The target is the phosphocarrier protein HPr from Bacillota.

Target sequence: MIEKGYTLTNPQGLHARPASLLVQAATQSKSAVTLIKNGNEYNLKSILGVLSVGAQKGDILVIRIDGPDELETENKIQALFAGNFGE

Starting nanobody (VHH) sequence: QLQLVESGGGLVQAGGSLRLSCTASGRIDFMGWFRQGPGKEREFVASILRSGTVIYYADSVKGRFTISRDNAKNTLYLQMNSLKSEDTAVYYCAKLKIPKFFDVRKMIYNVDVWGKGTRVTVSS

Computed backbone of the complex, before any changes:
Amino acid sequence: MIEKGYTLTNPQGLHARPASLLVQAATQSKSAVTLIKNGNEYNLKSILGVLSVGAQKGDILVIRIDGPDELETENKIQALFAGNFGE
Amino acid sequence: QLQLVESGGGLVQAGGSLRLSCTASGRIDFMGWFRQGPGKEREFVASILRSGTVIYYADSVKGRFTISRDNAKNTLYLQMNSLKSEDTAVYYCAKLKIPKFFDVRKMIYNVDVWGKGTRVTVSS
Repeated sequence: MIEKGYTLTNPQGLHARPASLLVQAATQSKSAVTLIKNGNEYNLKSILGVLSVGAQKGDILVIRIDGPDELETENKIQALFAGNFGE
Repeated sequence: QLQLVESGGGLVQAGGSLRLSCTASGRIDFMGWFRQGPGKEREFVASILRSGTVIYYADSVKGRFTISRDNAKNTLYLQMNSLKSEDTAVYYCAKLKIPKFFDVRKMIYNVDVWGKGTRVTVSS
């Protein structure tokens, strides 16, 4: 199980484009992928779930990855945050 | 130069409650609580952003502890309910760095400034 924090630096937050890239990475995973914010858990494999998070620039998103490909999945997610989702 | 001063520690019966406060001498964007029990390593308890967004609670305190802050007073709080003997520790307020990435289990390495600590003793 991996549980890491990621700082969101995108000016418009986790809007439709970064949300869909994040969901795409999570959907390719065989692991459970959960976003945690304010004590609430969101399924990262659900675009509606991710958009409902309401994450804004400067938020820290804790992502828990639990499963057989958790390391590969974390690497993909970290790369998205590192590149600011191409923005 | 930044100073963090904790207060509100003391002796309390198991099942009781305490509220810890931490007053900062300046503005802090990311703050948290740590604790160190007798003979144990200092552990991460909870953290909160200036926005009021809670980032973390340790599993051992979930549902019993509530972190909060008052930005106008530069004050961080920890409301501790349903206290247990294993909650006995020195509690530390901390200024946390905001890194691009971090491992929650390694949060102690992300502390920029420590408070002096306040002792909590939970008696049976």

Every structure and outcome described here came from prediction, and none was measured.

## Step 1: V54I/F101Y

The starting nanobody served as the first parent sequence. Its Val54 made backbone hydrogen bonds with target Asn38, and its Phe101 lay against target Tyr6, Gln78, Phe81 and Ala82. With both enlarged, the variant came out far behind in the prediction. It had no reliable placement on HPr, and the pair alone could not show which edit was responsible.

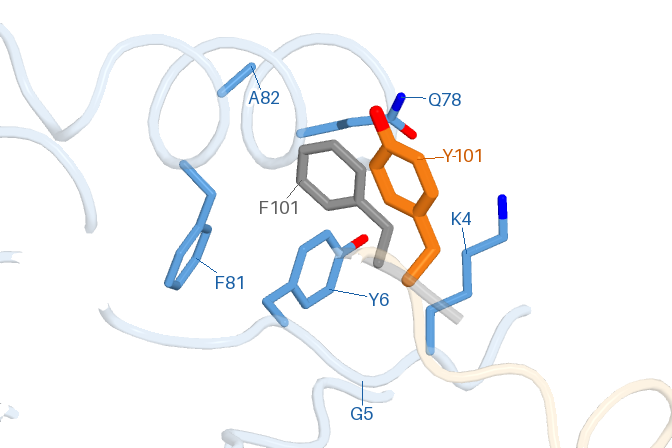
F101Y laid onto the parent's pose, with the old side chain gray, the new one orange, and target residues including Tyr6, Gln78 and Phe81 blue. These views use one predicted model apiece and draw its polar contacts as dashes; some don't hold up in repeat predictions, and the text doesn't count them.

## Step 2: K100H/F101L

Binder Lys100 paired its backbone with target Thr7 and hydrogen-bonded to target Thr9, Asn84 and the Phe81 backbone. It became histidine, while its aromatic neighbor Phe101 became leucine. The design ranked far lower. No dependable complex emerged, perhaps because histidine lacks lysine's reach, leucine lacks the ring's breadth, or both.

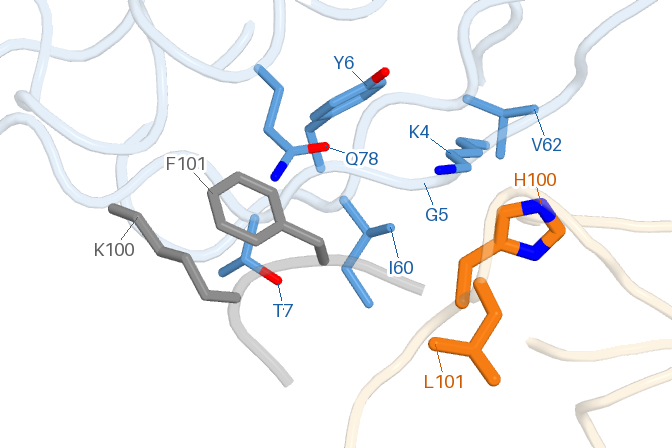
K100H/F101L laid onto the parent's pose, near target Tyr6, Thr7 and Gln78.

## Step 3: G52E/Y56N

Binder Gly52 only grazed target Asn38, and binder Tyr56 had no consistent partner on HPr. Changing them to glutamate and asparagine was predicted to be very harmful. The binding geometry became uncertain, which the old contacts did not explain; either residue may have supported the nanobody's own loop shape.

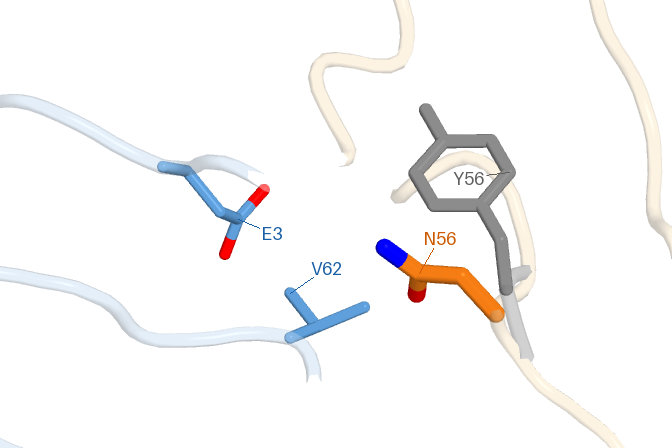
Y56N laid onto the parent's pose, with target Glu3 and Val62.

## Step 4: L49F/K100N

Binder Leu49, which rested on target Asp59 and Ile60, became phenylalanine, and the hydrogen-bonding Lys100 became asparagine. The modelled interface deteriorated sharply, leaving no trustworthy contacts. Added bulk at 49 or lost reach at 100 could each have contributed.

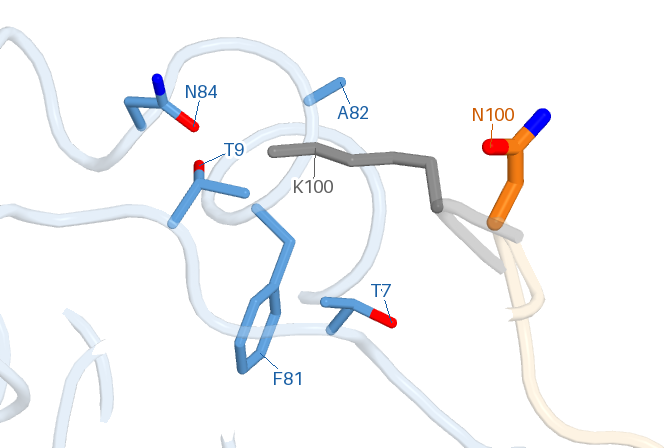
K100N laid onto the parent's pose, near target Thr7, Thr9 and Asn84.

## Step 5: F101G

This edit removed the binder ring that lay between Tyr6 on a target strand and Gln78, Phe81 and Ala82 on a target helix. The variant ranked far below the parent sequence and could not be placed with confidence. Glycine probably left that surface uncovered while also loosening the binder's loop.

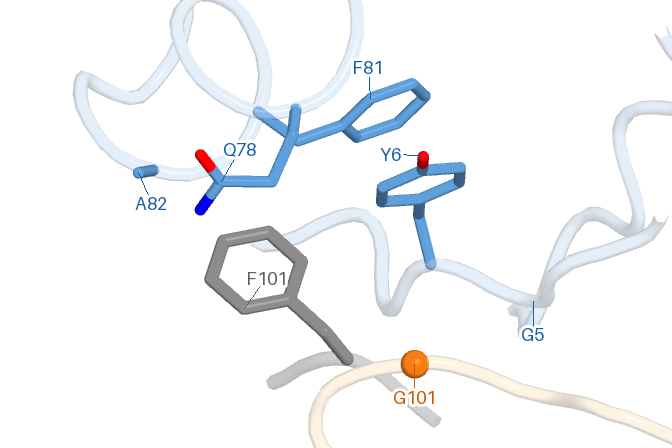
F101G beside target Tyr6, Gln78, Phe81 and Ala82.

## Step 6: F101Y

The same binder ring, set against target Tyr6 and the helix, now gained a hydroxyl group. The prediction put this variant far behind, without a settled binding mode. The site may have lacked room or a hydrogen-bond partner for the hydroxyl. This edit was enough to account for step 1, leaving the effect of V54I unknown.

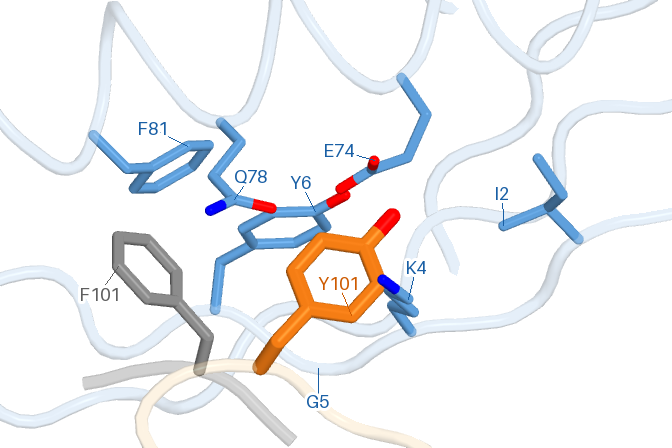
F101Y laid onto the parent's pose, near target Tyr6, Glu74, Gln78 and Phe81.

## Step 7: V104I

Binder Val104, which touched Val62 on a target strand, grew by one carbon. The modelled interface improved, and V104I entered the parent sequence. Ile104 kept that contact, reached target Glu3 and Lys4, and paired its backbone with Glu3, although binder Ile98 lost contact with target Thr7. The longer, still beta-branched side chain plausibly covered more of the sheet while favoring an extended backbone.

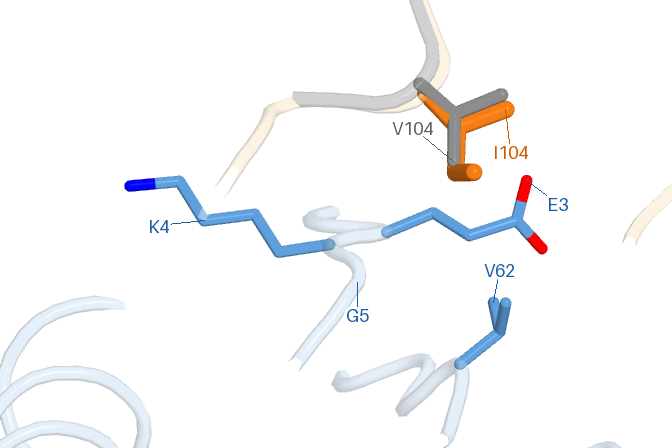
V104I with target Glu3, Lys4 and Val62.

## Step 8: I55L

Binder Ile55 leaned on target Ile60 and was exchanged for its isomer, leucine. The exchange was predicted to be highly harmful, and no reliable complex remained. Since size and hydrophobicity hardly changed, the position of the branch probably mattered.

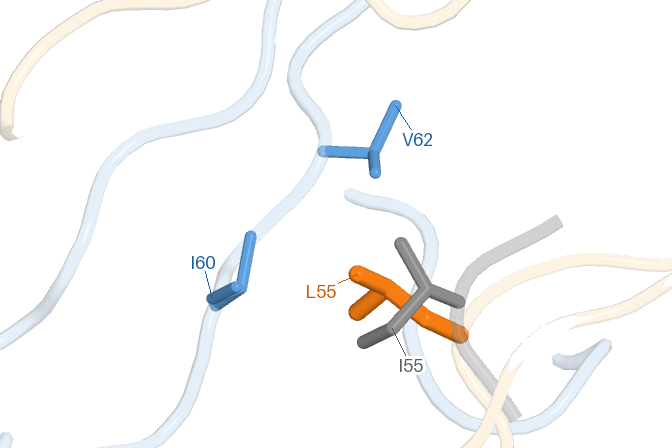
I55L with target Ile60 and Val62.

## Step 9: F102Q

Binder Phe102 paired its backbone with target Gly5 and covered both Gly5 and target Ile60. With glutamine there, the design came out far behind in the prediction, its placement unresolved. A glycine in a strand leaves a hollow that an aromatic ring can fill, and a flexible polar chain was likely a poor substitute.

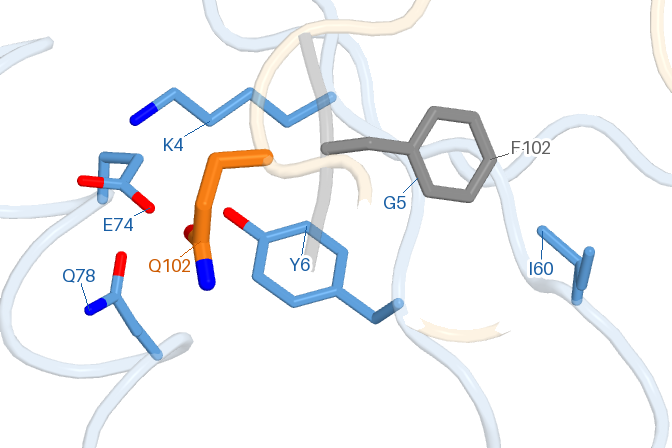
F102Q laid onto the parent's pose, near target Gly5, Tyr6 and Ile60.

## Step 10: L49Y

Tyrosine replaced binder Leu49, which sat against target Asp59 and Ile60. This variant ranked far lower and gave no credible arrangement of the two chains. A rigid ring may have been too bulky here, a reading consistent with step 4.

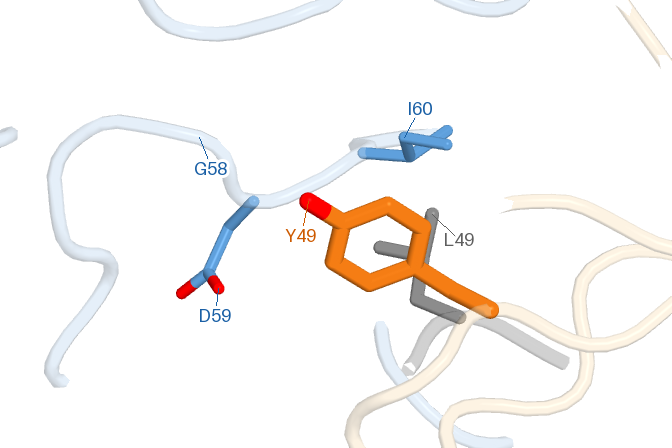
L49Y with target Gly58, Asp59 and Ile60.

## Step 11: L49M

The same binder leucine, beside target Asp59 and Ile60, became methionine. The design came out ahead in the prediction and became the parent sequence. Met49 touched only Ile60, so added contacts did not explain the gain. An unbranched, flexible chain may have fitted more easily than leucine or a ring.

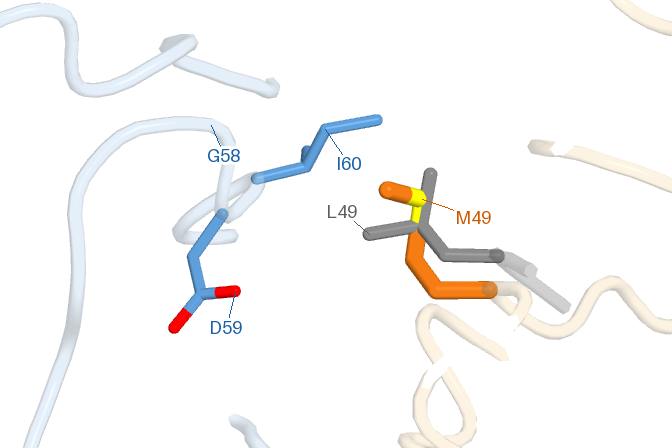
L49M with target Gly58, Asp59 and Ile60.

## Step 12: T53S/P99L

Binder Thr53 lay against target Lys37, and binder Pro99 hydrogen-bonded through its backbone to target Thr7. Together, the edits were predicted to be helpful, and both were carried forward. Ser53 only brushed target Lys37 and Asn38, Leu99 kept the backbone bond, and binder Ile98 lost contact with target Ile60. These contacts offered no clear explanation. Removing proline may have relaxed the loop, but neither edit was tested alone.

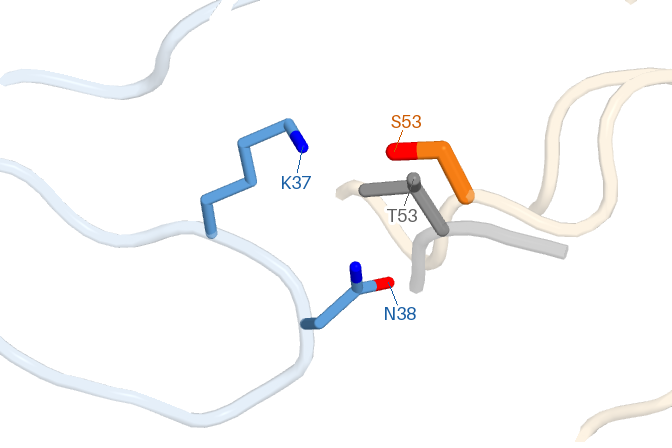
T53S with target Lys37 and Asn38.

## Step 13: S53G/I104L

Binder Ser53 was in light contact with target Lys37 and Asn38, while binder Ile104 engaged target Glu3, Lys4 and Val62. With glycine and leucine in their places, the design ranked lower. Leu104 kept the packing but lost the backbone pairing with Glu3, Gly53 merely skimmed Asn38, and binder Phe101 lost contact with target Phe81. Losing the beta branch may have disturbed the paired strands, though the glycine could also have contributed.

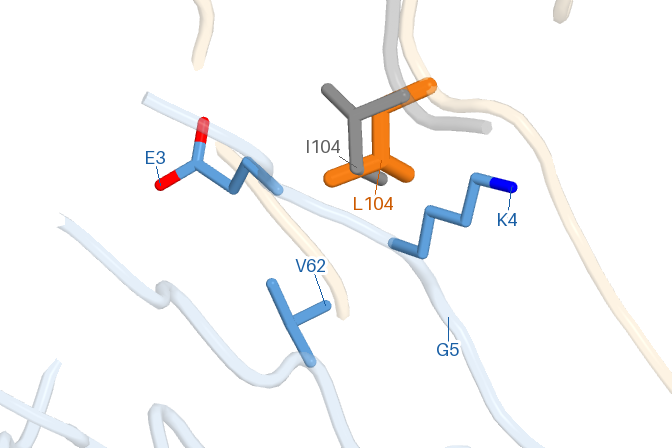
I104L with target Glu3, Lys4 and Val62.

## Step 14: F101L

Leucine replaced binder Phe101, which still met target Tyr6, Gln78, Phe81 and Ala82. The modelled interface deteriorated greatly. Leu101 retained Tyr6 and Gln78 and picked up target Lys4, but no longer reached Phe81 or Ala82. Taken with the glycine and tyrosine results, this suggested a site suited to a broad, wholly nonpolar ring.

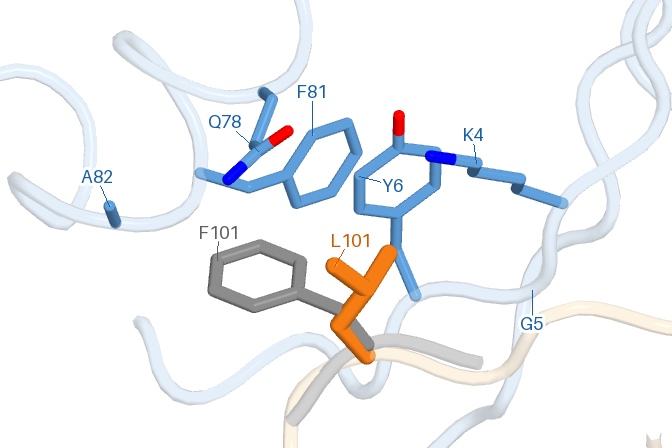
F101L with target Lys4, Tyr6, Gln78, Phe81 and Ala82.

## Step 15: K100N

Binder Lys100, with its hydrogen bonds to target Thr7, Thr9, Phe81 and Asn84, was shortened to asparagine. The edit was predicted to be severely harmful, and the nanobody's position became uncertain. Asparagine can donate hydrogen bonds, but it probably lacked the length or charge to replace lysine.

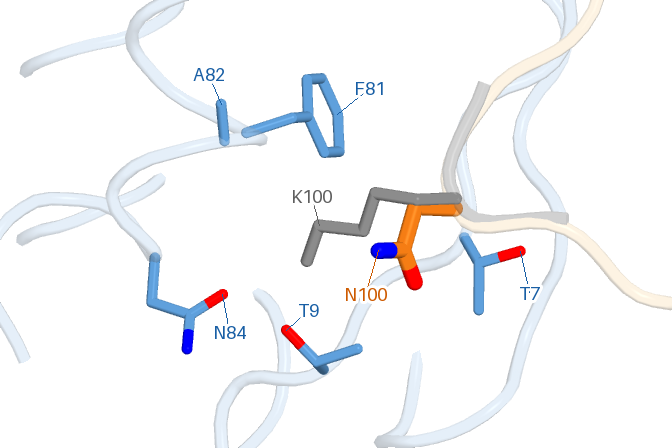
K100N with target Thr7, Thr9, Phe81 and Asn84.

## Step 16: K100L/I104Q

Binder Lys100, bonded to those same polar groups, became nonpolar, while binder Ile104, against target Glu3, Lys4 and Val62, became polar. The pair fell far behind in the prediction and yielded no dependable contacts. Leucine's side chain cannot hydrogen-bond, and glutamine likely suited Val62 poorly, but the two effects could not be separated.

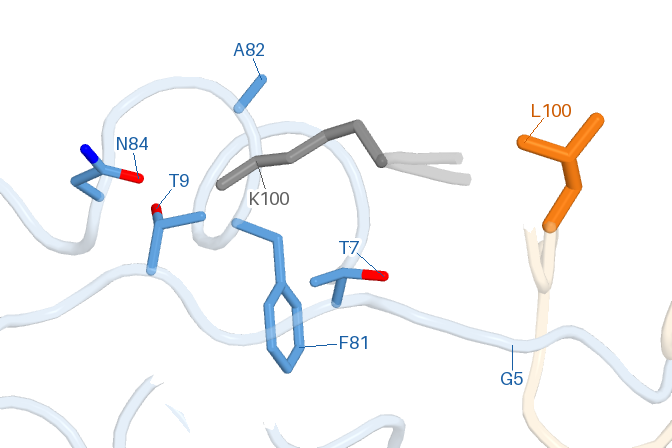
K100L laid onto the parent's pose, near target Thr7, Thr9, Phe81 and Asn84.

## Step 17: V54L/F102S

Binder Val54 held target Asn38 through its backbone, and binder Phe102 covered target Gly5 and Ile60. The variant with leucine and serine ranked far lower, with no convincing docked arrangement. Loss of the ring was a plausible cause, given step 9, although V54L was never tested alone.

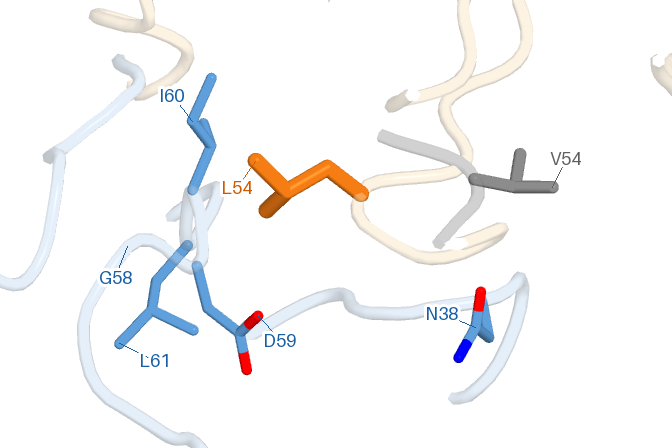
V54L laid onto the parent's pose, near target Asn38, Asp59 and Ile60.

## What the predictions favored

The best design carried L49M/T53S/P99L/V104I and ranked far above the start, with moderate confidence in its predicted interface.

Final sequence: QLQLVESGGGLVQAGGSLRLSCTASGRIDFMGWFRQGPGKEREFVASIMRSGSVIYYADSVKGRFTISRDNAKNTLYLQMNSLKSEDTAVYYCAKLKILKFFDIRKMIYNVDVWGKGTRVTVSS

In this model, binder Asp103 also rested against target Lys4, and binder Lys62 formed a salt bridge with target Glu41 while lying near the like-charged target Arg64.

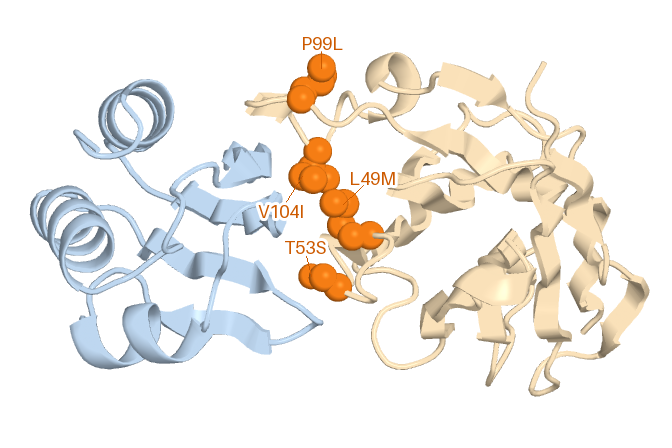
The whole final complex, with HPr pale blue, the nanobody pale orange, and side chains that differ from the start as orange spheres.

The predictions favored a binder whose residues 99 to 104 ran alongside the target's first strand, pairing backbones with Glu3, Gly5 and Thr7. In that binder segment, they preferred a long, charged lysine at 100, phenylalanine at 101 to span strand and helix, phenylalanine at 102 over target Gly5, and beta-branched isoleucine at 104.

Around target Ile60, the favored design placed hydrophobic binder residues: Phe30, which was never varied, a flexible methionine at 49 and isoleucine at 55. The backbone of binder Val54 held target Asn38, and binder Ser53 and Leu99 were supported only as a pair. The binder changes to avoid, by these predictions, were a shorter neutral residue at 100, removal or hydroxylation of the ring at 101, a polar residue at 102, an aromatic ring at 49 and leucine at 55.